The target, transcription factor Pcc1 from Geoglobus: MRAKIEISGKKDWLRILKEIFVEKPEDRRSRAKVYLTDEKFVIEIIADDLIALRASVNSYLRLIRACIGTLEVIENG

The starting design, an 82-residue minibinder: NSEEKEEIYWIIVIEQKGNKITVTIIPITEKESEKEKTKNKKKIKVDFDSKKKSLAFILDLLIDIFQFMDFDTIEKKLKAFQ

Predicted starting complex, target first:
Amino acid sequence: MRAKIEISGKKDWLRILKEIFVEKPEDRRSRAKVYLTDEKFVIEIIADDLIALRASVNSYLRLIRACIGTLEVIENG
Amino acid sequence: NSEEKEEIYWIIVIEQKGNKITVTIIPITEKESEKEKTKNKKKIKVDFDSKKKSLAFILDLLIDIFQFMDFDTIEKKLKAFQ
Repeated sequence: MRAKIEISGKKDWLRILKEIFVEKPEDRRSRAKVYLTDEKFVIEIIADDLIALRASVNSYLRLIRACIGTLEVIENG
Repeated sequence: NSEEKEEIYWIIVIEQKGNKITVTIIPITEKESEKEKTKNKKKIKVDFDSKKKSLAFILDLLIDIFQFMDFDTIEKKLKAFQ
């Protein structure tokens, strides 16, 4: 089972995601690849089952959320 | 091949242009025929006003609704916050 998360917008988003985003350690039931293409930040996830896929998608969304929260503080600060 | 019971592929795209954040969610099932996969490809596309709904808020919403991994539930919840 697979999922792909793509985020595009300001180059500052893409840069801070690439610089601050820390991949999760690989789980035996899931793995992910994180990369920047053109103007997109991309996470590709492969999981053994739906439970693992859901957990991985949520974990990566939370990591992205943390990065975006940090950027908003910096830009407003 | 068709022996692979199911190939579930969830695509989540978040794009900001100006004051608009567009969230596109595409659940793809590759086990179906190529024609059926193409014809039956469901898609959720919802636009948010970035002055009213920040990317942080939208990400929090996605984290909550992707607990379900259910297209109809995700669509309903995402559109309710549009």

The site on Pcc1 combines an exposed strand, Met1 to Ser8, with a helical surface running from Leu50 to Glu72. In the starting design, the binder's first strand pairs with the target strand through backbone hydrogen bonds, while its helix lies against the helical surface. All structures and effects described here come from a structural model, so they are plausible predictions that no experiment has checked. Mutations are always in the binder, and each variant is compared with its parent, the best design up to that point.

The first variant combines Tyr9Asp and Leu55Gln. Tyr9, on the pairing strand, lies across target Arg2, Ala3 and Lys4, and Leu55, on the helix, touches target Trp13 and Ile68. The pair is expected to reduce affinity. Asp9 forms a salt bridge with target Arg2 and Gln55 a hydrogen bond to the backbone of target Ser8, but these polar links probably do not repay the lost packing.

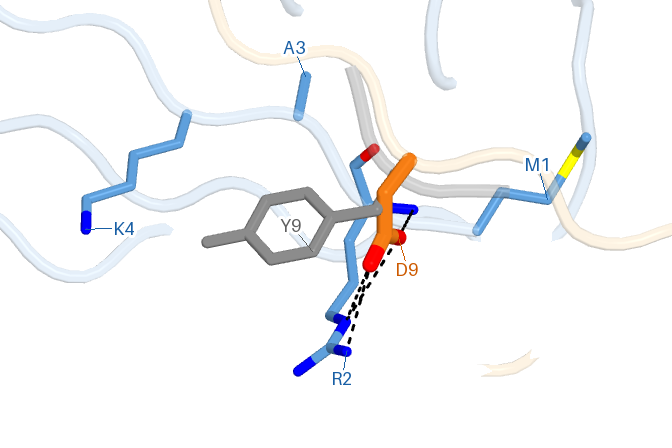
Tyr9Asp is shown with the old side chain in gray, the new one in orange, and target Met1, Arg2, Ala3 and Lys4 in blue. Each close-up shows one of several predicted models, with close polar atoms joined by dashes; only those that persist from model to model count as bonds in the text.

Ile12Asp and Leu59Ala also alter both strand and helix. Ile12 pairs with target Lys4 and Glu6 and rests on target Ile5, while Leu59 sits against target Ile64, Arg65 and Ile68. Binding is predicted to be severely impaired. The model finds no reliable placement for this binder, plausibly because one hydrophobic contact becomes charged as another shrinks.

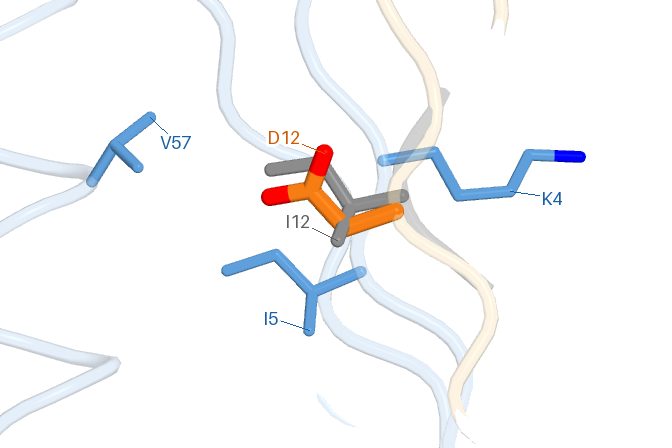
Ile12Asp is shown with target Lys4, Ile5 and Val57.

Next come Gln16Thr and Ala56Ser. Gln16, on the strand, pairs with target Ser8 and touches target Trp13; Ala56, on the helix, meets target Arg65 through packing and a backbone hydrogen bond. This variant is expected to enhance affinity and becomes the parent. Thr16 adds a hydrogen bond to the backbone of target Ser8, and both Ser56 and the backbone of binder Leu55 now bond to target Glu72. Small hydroxyl side chains seem to suit these polar surroundings, though their separate contributions are unknown.

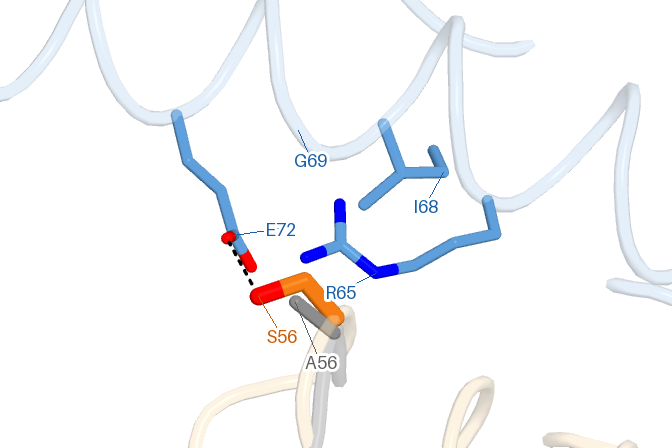
Ala56Ser is shown with target Arg65, Ile68, Gly69 and Glu72.

Glu15Lys and Leu55Met change a strand residue that grazes target Ser8 and the leucine lying on target Ile68. Together they are predicted to impair binding. Both new residues keep the old contacts, but binder Ile8 and Ile14 lose their packing against target Met1 and Ile7, which may mean a looser strand.

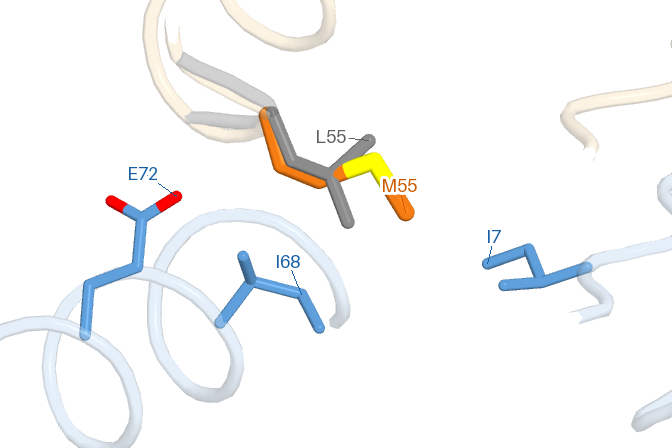
Leu55Met is shown with target Ile7, Ile68 and Glu72.

Tyr9Gln and Ile14Arg both fall on the pairing strand. Tyr9 covers target Arg2 to Lys4, and Ile14 pairs with target Glu6 and Ser8 while touching target Ile7. A large reduction in affinity is expected. The binder shifts, Gln9 takes over the backbone bonds of binder Trp10, and Arg14 lies against target Ser8. The original side chains probably help hold the strands in register.

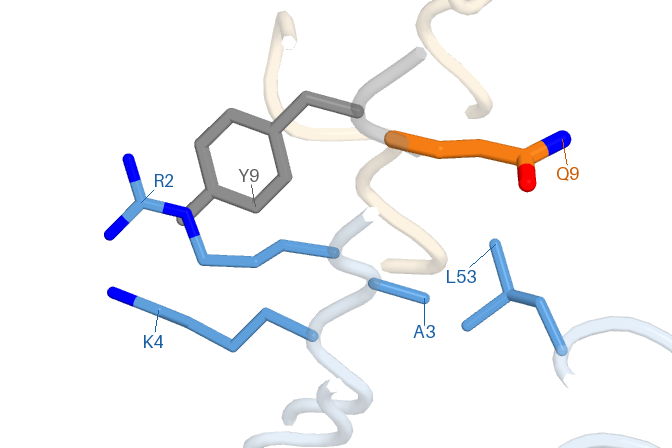
Tyr9Gln is shown with target Arg2, Ala3, Lys4 and Leu53.

On the helix, Leu55Tyr and Ser56Asn replace neighbors that touch target Ile68 and Arg65, respectively, and that both bond to target Glu72. The model predicts impaired binding. The packing survives and Asn56 reaches the backbone of target Gly69, but both positions lose their bonds to target Glu72, a likely part of the cost.

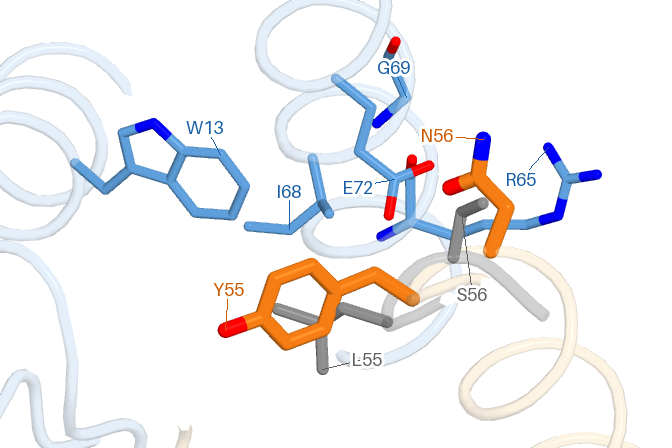
Ser56Asn and Leu55Tyr are shown with target Trp13, Arg65, Ile68, Gly69 and Glu72.

Another variant carries Leu59Ser and Met69Ser. Leu59 contacts target Ile64, Arg65 and Ile68, and Met69, in a loop after the helix, covers target Leu50, Leu53, Arg54 and Val57. These mutations are expected to reduce affinity sharply. Ser59 retains only target Arg65, and Ser69 hardly reaches target Arg54. Serine is probably too small and polar to cover these largely hydrophobic patches.

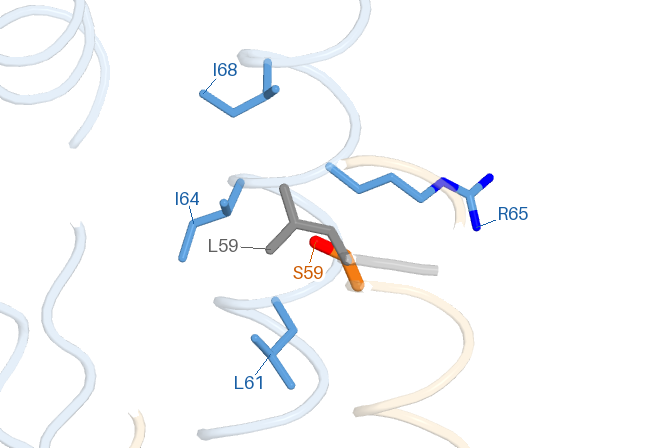
Leu59Ser is shown with target Leu61, Ile64, Arg65 and Ile68.

Tyr9Glu replaces the ring over target Arg2 to Lys4, and Ser56Ala replaces the serine bonded to target Arg65 and Glu72. The combination is predicted to impair binding. Glu9 gains a salt bridge to target Arg2 but leaves target Ala3 and Lys4, and Ala56 has no hydroxyl to offer target Glu72. Again, a charge pair seems insufficient to offset what is removed.

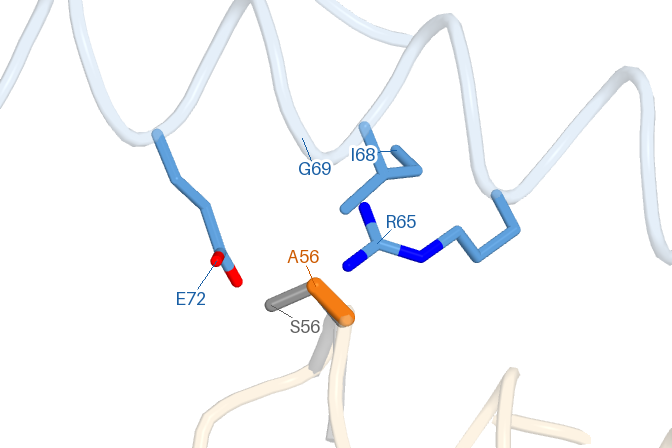
Ser56Ala is shown with target Arg65, Ile68, Gly69 and Glu72.

Leu55Met returns, now with Ile65Val. Leu55 rests on target Ile68, whereas Ile65, further along the helix, has no lasting contact with the target. The pair is expected to enhance affinity, and both mutations join Thr16 and Ser56 in the new parent. Met55 keeps the leucine's contacts and Val65 stays off the interface. Elsewhere, binder Trp10 gains packing against target Ala3, Leu50 and Leu53, while binder Met69 leaves target Leu53. This repacking may explain the gain, but neither mutation can be credited alone.

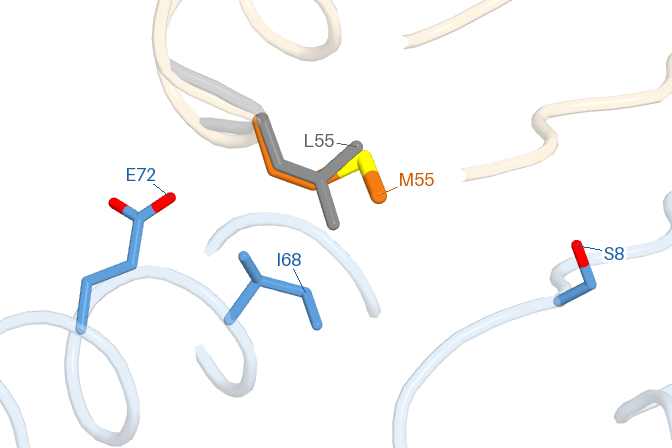
Leu55Met is shown with target Ser8, Ile68 and Glu72.

Val13Lys and Met55Phe change a strand residue touching target Glu6 and the methionine on target Ile68. Binding is predicted to be impaired. Lys13 touches target Glu6 without forming a salt bridge, and Phe55 adds contact with target Trp13. Binder Trp10, however, loses target Leu50 and Leu53, which may outweigh that addition.

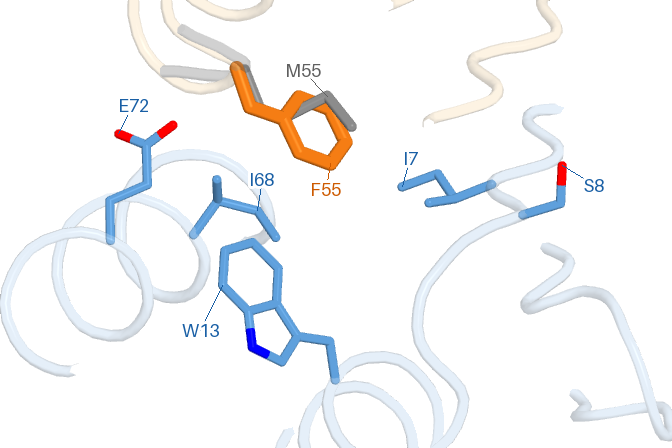
Met55Phe is shown with target Ile7, Ser8, Trp13, Ile68 and Glu72.

Val13Lys is then paired with Glu7Asp on the same strand. Val13 lies against target Glu6, and Glu7 has no stable partner on the target. Reduced affinity is expected. Contacts at both positions are unchanged, so they offer no explanation, although binder Trp10 again parts from target Leu50 and Leu53.

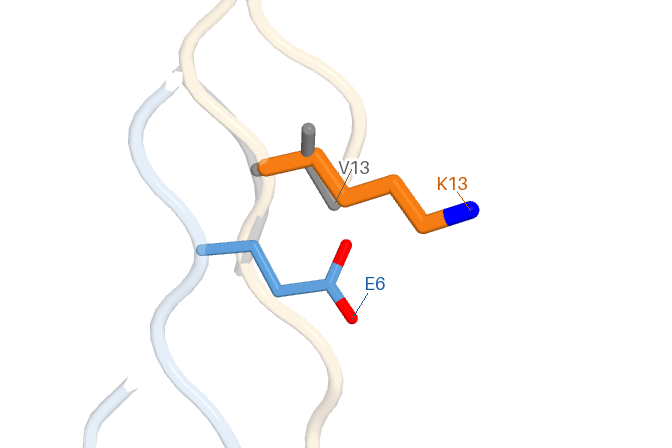
Val13Lys is shown with target Glu6.

Thr16Ile comes with Lys39Glu. In this parent Thr16 only brushes target Ser8 and Gly9, and Lys39, on the third strand, makes no regular contact. The variant is predicted to impair binding. Ile16 pairs with target Ser8 and touches target Lys10 and Trp13, while binder Trp10 loses target Leu50 and Leu53. Packing at one end of the strand may come at the expense of the other.

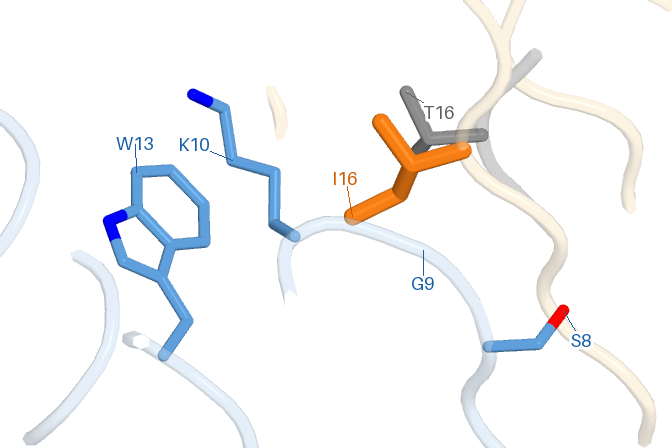
Thr16Ile is shown with target Ser8, Gly9, Lys10 and Trp13.

The next pair is Glu15Lys and Gln67Gly. Glu15 grazes target Ser8, and Gln67, on the helix, lightly touches target Arg54, Asn58 and Arg62. Affinity is expected to be greatly reduced. Lys15 remains marginal, Gly67 makes a backbone bond to target Arg54, and binder Trp10 loses target Ala3, Leu50 and Leu53. Glycine may destabilize the helix, and the charge reversal may add a cost of its own.

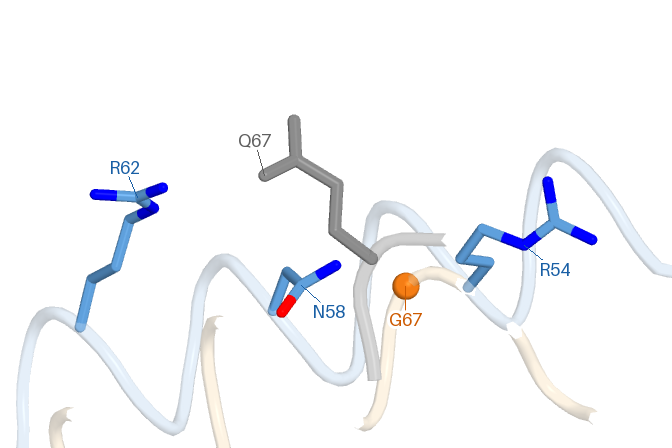
Gln67Gly is shown with target Arg54, Asn58 and Arg62.

Thr16Ile is also combined with Gln82Ala. Thr16 sits loosely by target Ser8 and Gly9, and the C-terminal Gln82 has no persistent contact. The prediction is impaired binding. Ile16 again reaches target Lys10 and Trp13, but binder Ile8 lets go of target Met1 and Arg2, and binder Trp10 of target Leu50, consistent with a trade between the strand's ends.

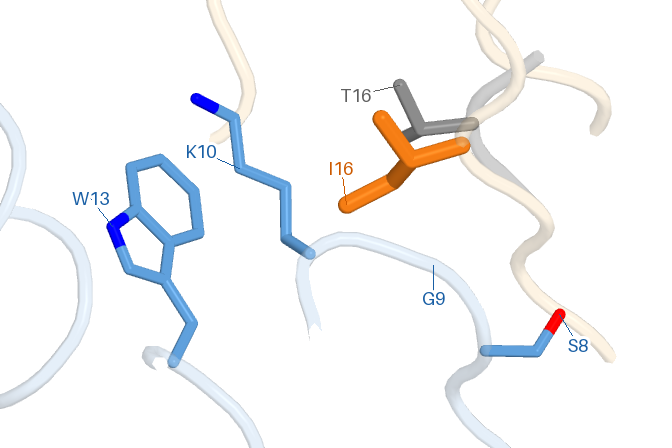
Thr16Ile is shown beside target Ser8, Gly9, Lys10 and Trp13.

Thr16Ile and Gln67Gly together replace residues in light contact around target Ser8 and Arg54, respectively. They are expected to reduce affinity. Ile16 and Gly67 make the same contacts as in earlier variants, while binder Ile8 and Trp10 lose packing. The penalty is milder than with Glu15Lys and Gln67Gly, suggesting that glycine alone does not account for that larger drop.

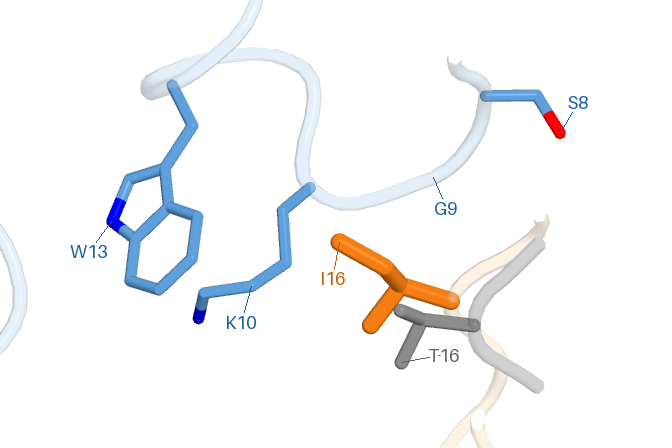
Target Ser8, Gly9, Lys10 and Trp13 are shown with Thr16Ile.

Val13Lys and Glu30Phe alter the valine on target Glu6 and a second-strand residue with no settled target contact. This variant is predicted to impair binding. Lys13 still forms no salt bridge, Phe30 finds no partner, and binder Trp10 leaves target Leu50 and Leu53. The same pattern in three pairings points to the lysine, though it is never tested alone.

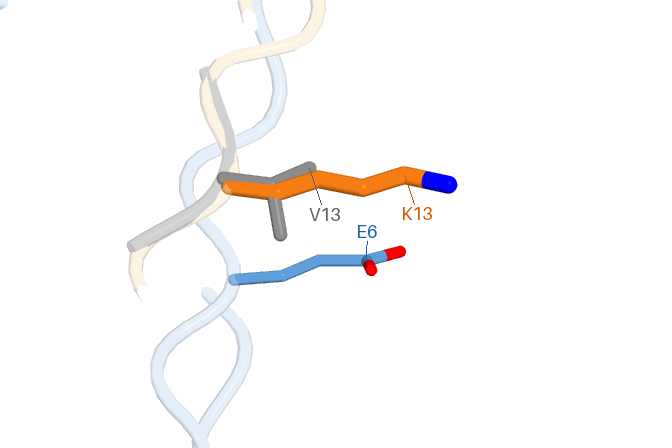
Val13Lys is shown beside target Glu6.

Ser54Trp and Met69Leu lie in the loops flanking the helix. Ser54 skims target Glu72, and Met69 in this parent makes a backbone bond to target Arg54. A steep reduction in affinity is expected. Trp54 leans on target Glu72, and Leu69 settles against target Leu50 and Arg54 as binder Trp10 loses target Leu50 and Leu53. The branched leucine may compete with Trp10 for that patch, or the bulky Trp54 may strain its loop.

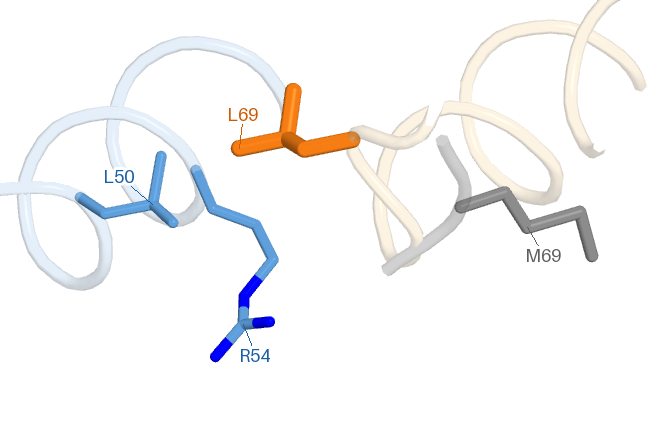
Met69Leu is shown with target Leu50 and Arg54, with the old binder laid onto the new pose.

Glu15Arg and Ser56Asn change the glutamate near target Ser8 and the serine bonded to target Arg65 and Glu72. They are predicted to impair binding strongly. Arg15 makes little contact, and Asn56 keeps a side-chain bond to target Glu72 but loses both backbone bonds. Asparagine may fit less snugly than serine, and a positive charge at position 15 may again contribute.

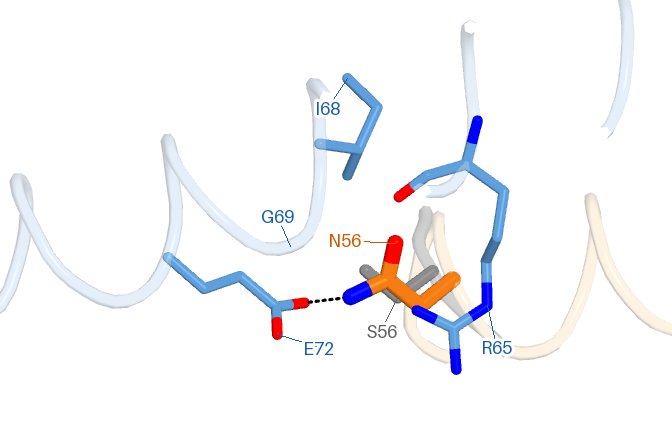
Ser56Asn is shown with target Arg65, Ile68, Gly69 and Glu72.

The best design overall carries Gln16Thr, Leu55Met, Ala56Ser and Ile65Val, and is predicted to bind far better than the start, with a confidently modelled interface: NSEEKEEIYWIIVIETKGNKITVTIIPITEKESEKEKTKNKKKIKVDFDSKKKSMSFILDLLIDVFQFMDFDTIEKKLKAFQ

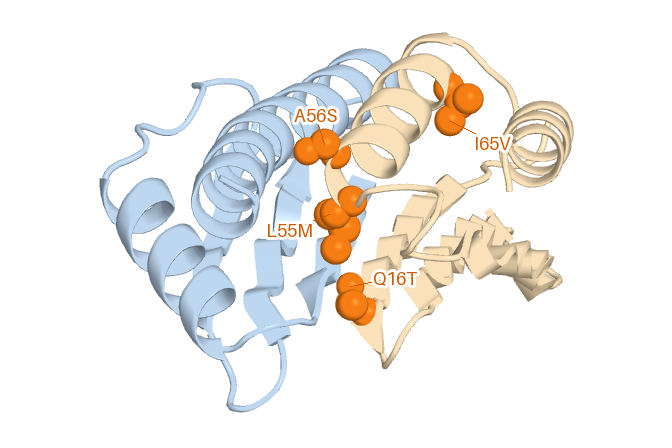
The final complex is shown with the target in pale blue, the binder in pale orange, and the side chains that differ from the start as orange spheres.

Against Pcc1, the predictions favor a binder strand paired in register with target Arg2 to Ser8 and lined with hydrophobic side chains. Binder Ile8, Ile12 and Ile14 meet target Met1, Ile5 and Ile7, the ring of Tyr9 covers target Arg2 to Lys4, and Trp10 reaches target Leu50 and Leu53. On the binder helix, they favor nonpolar Met55 and Leu59 around target Ile68, with a small hydroxyl at position 56 for target Glu72. Binder Asp60, Ile63 and Phe66 supply a salt bridge to target Arg65 and further packing, but are never varied.

Because mutations come in pairs, the cautions are inferences. The predictions disfavor polar or charged replacements at binder positions 9, 12 and 14, small residues at 59 and 69, positive charge at 13 and 15, isoleucine at 16, aromatic rings at 55, asparagine at 56 and glycine at 67. They favor keeping the strand and Trp10 seated over adding contacts at the rim of the site.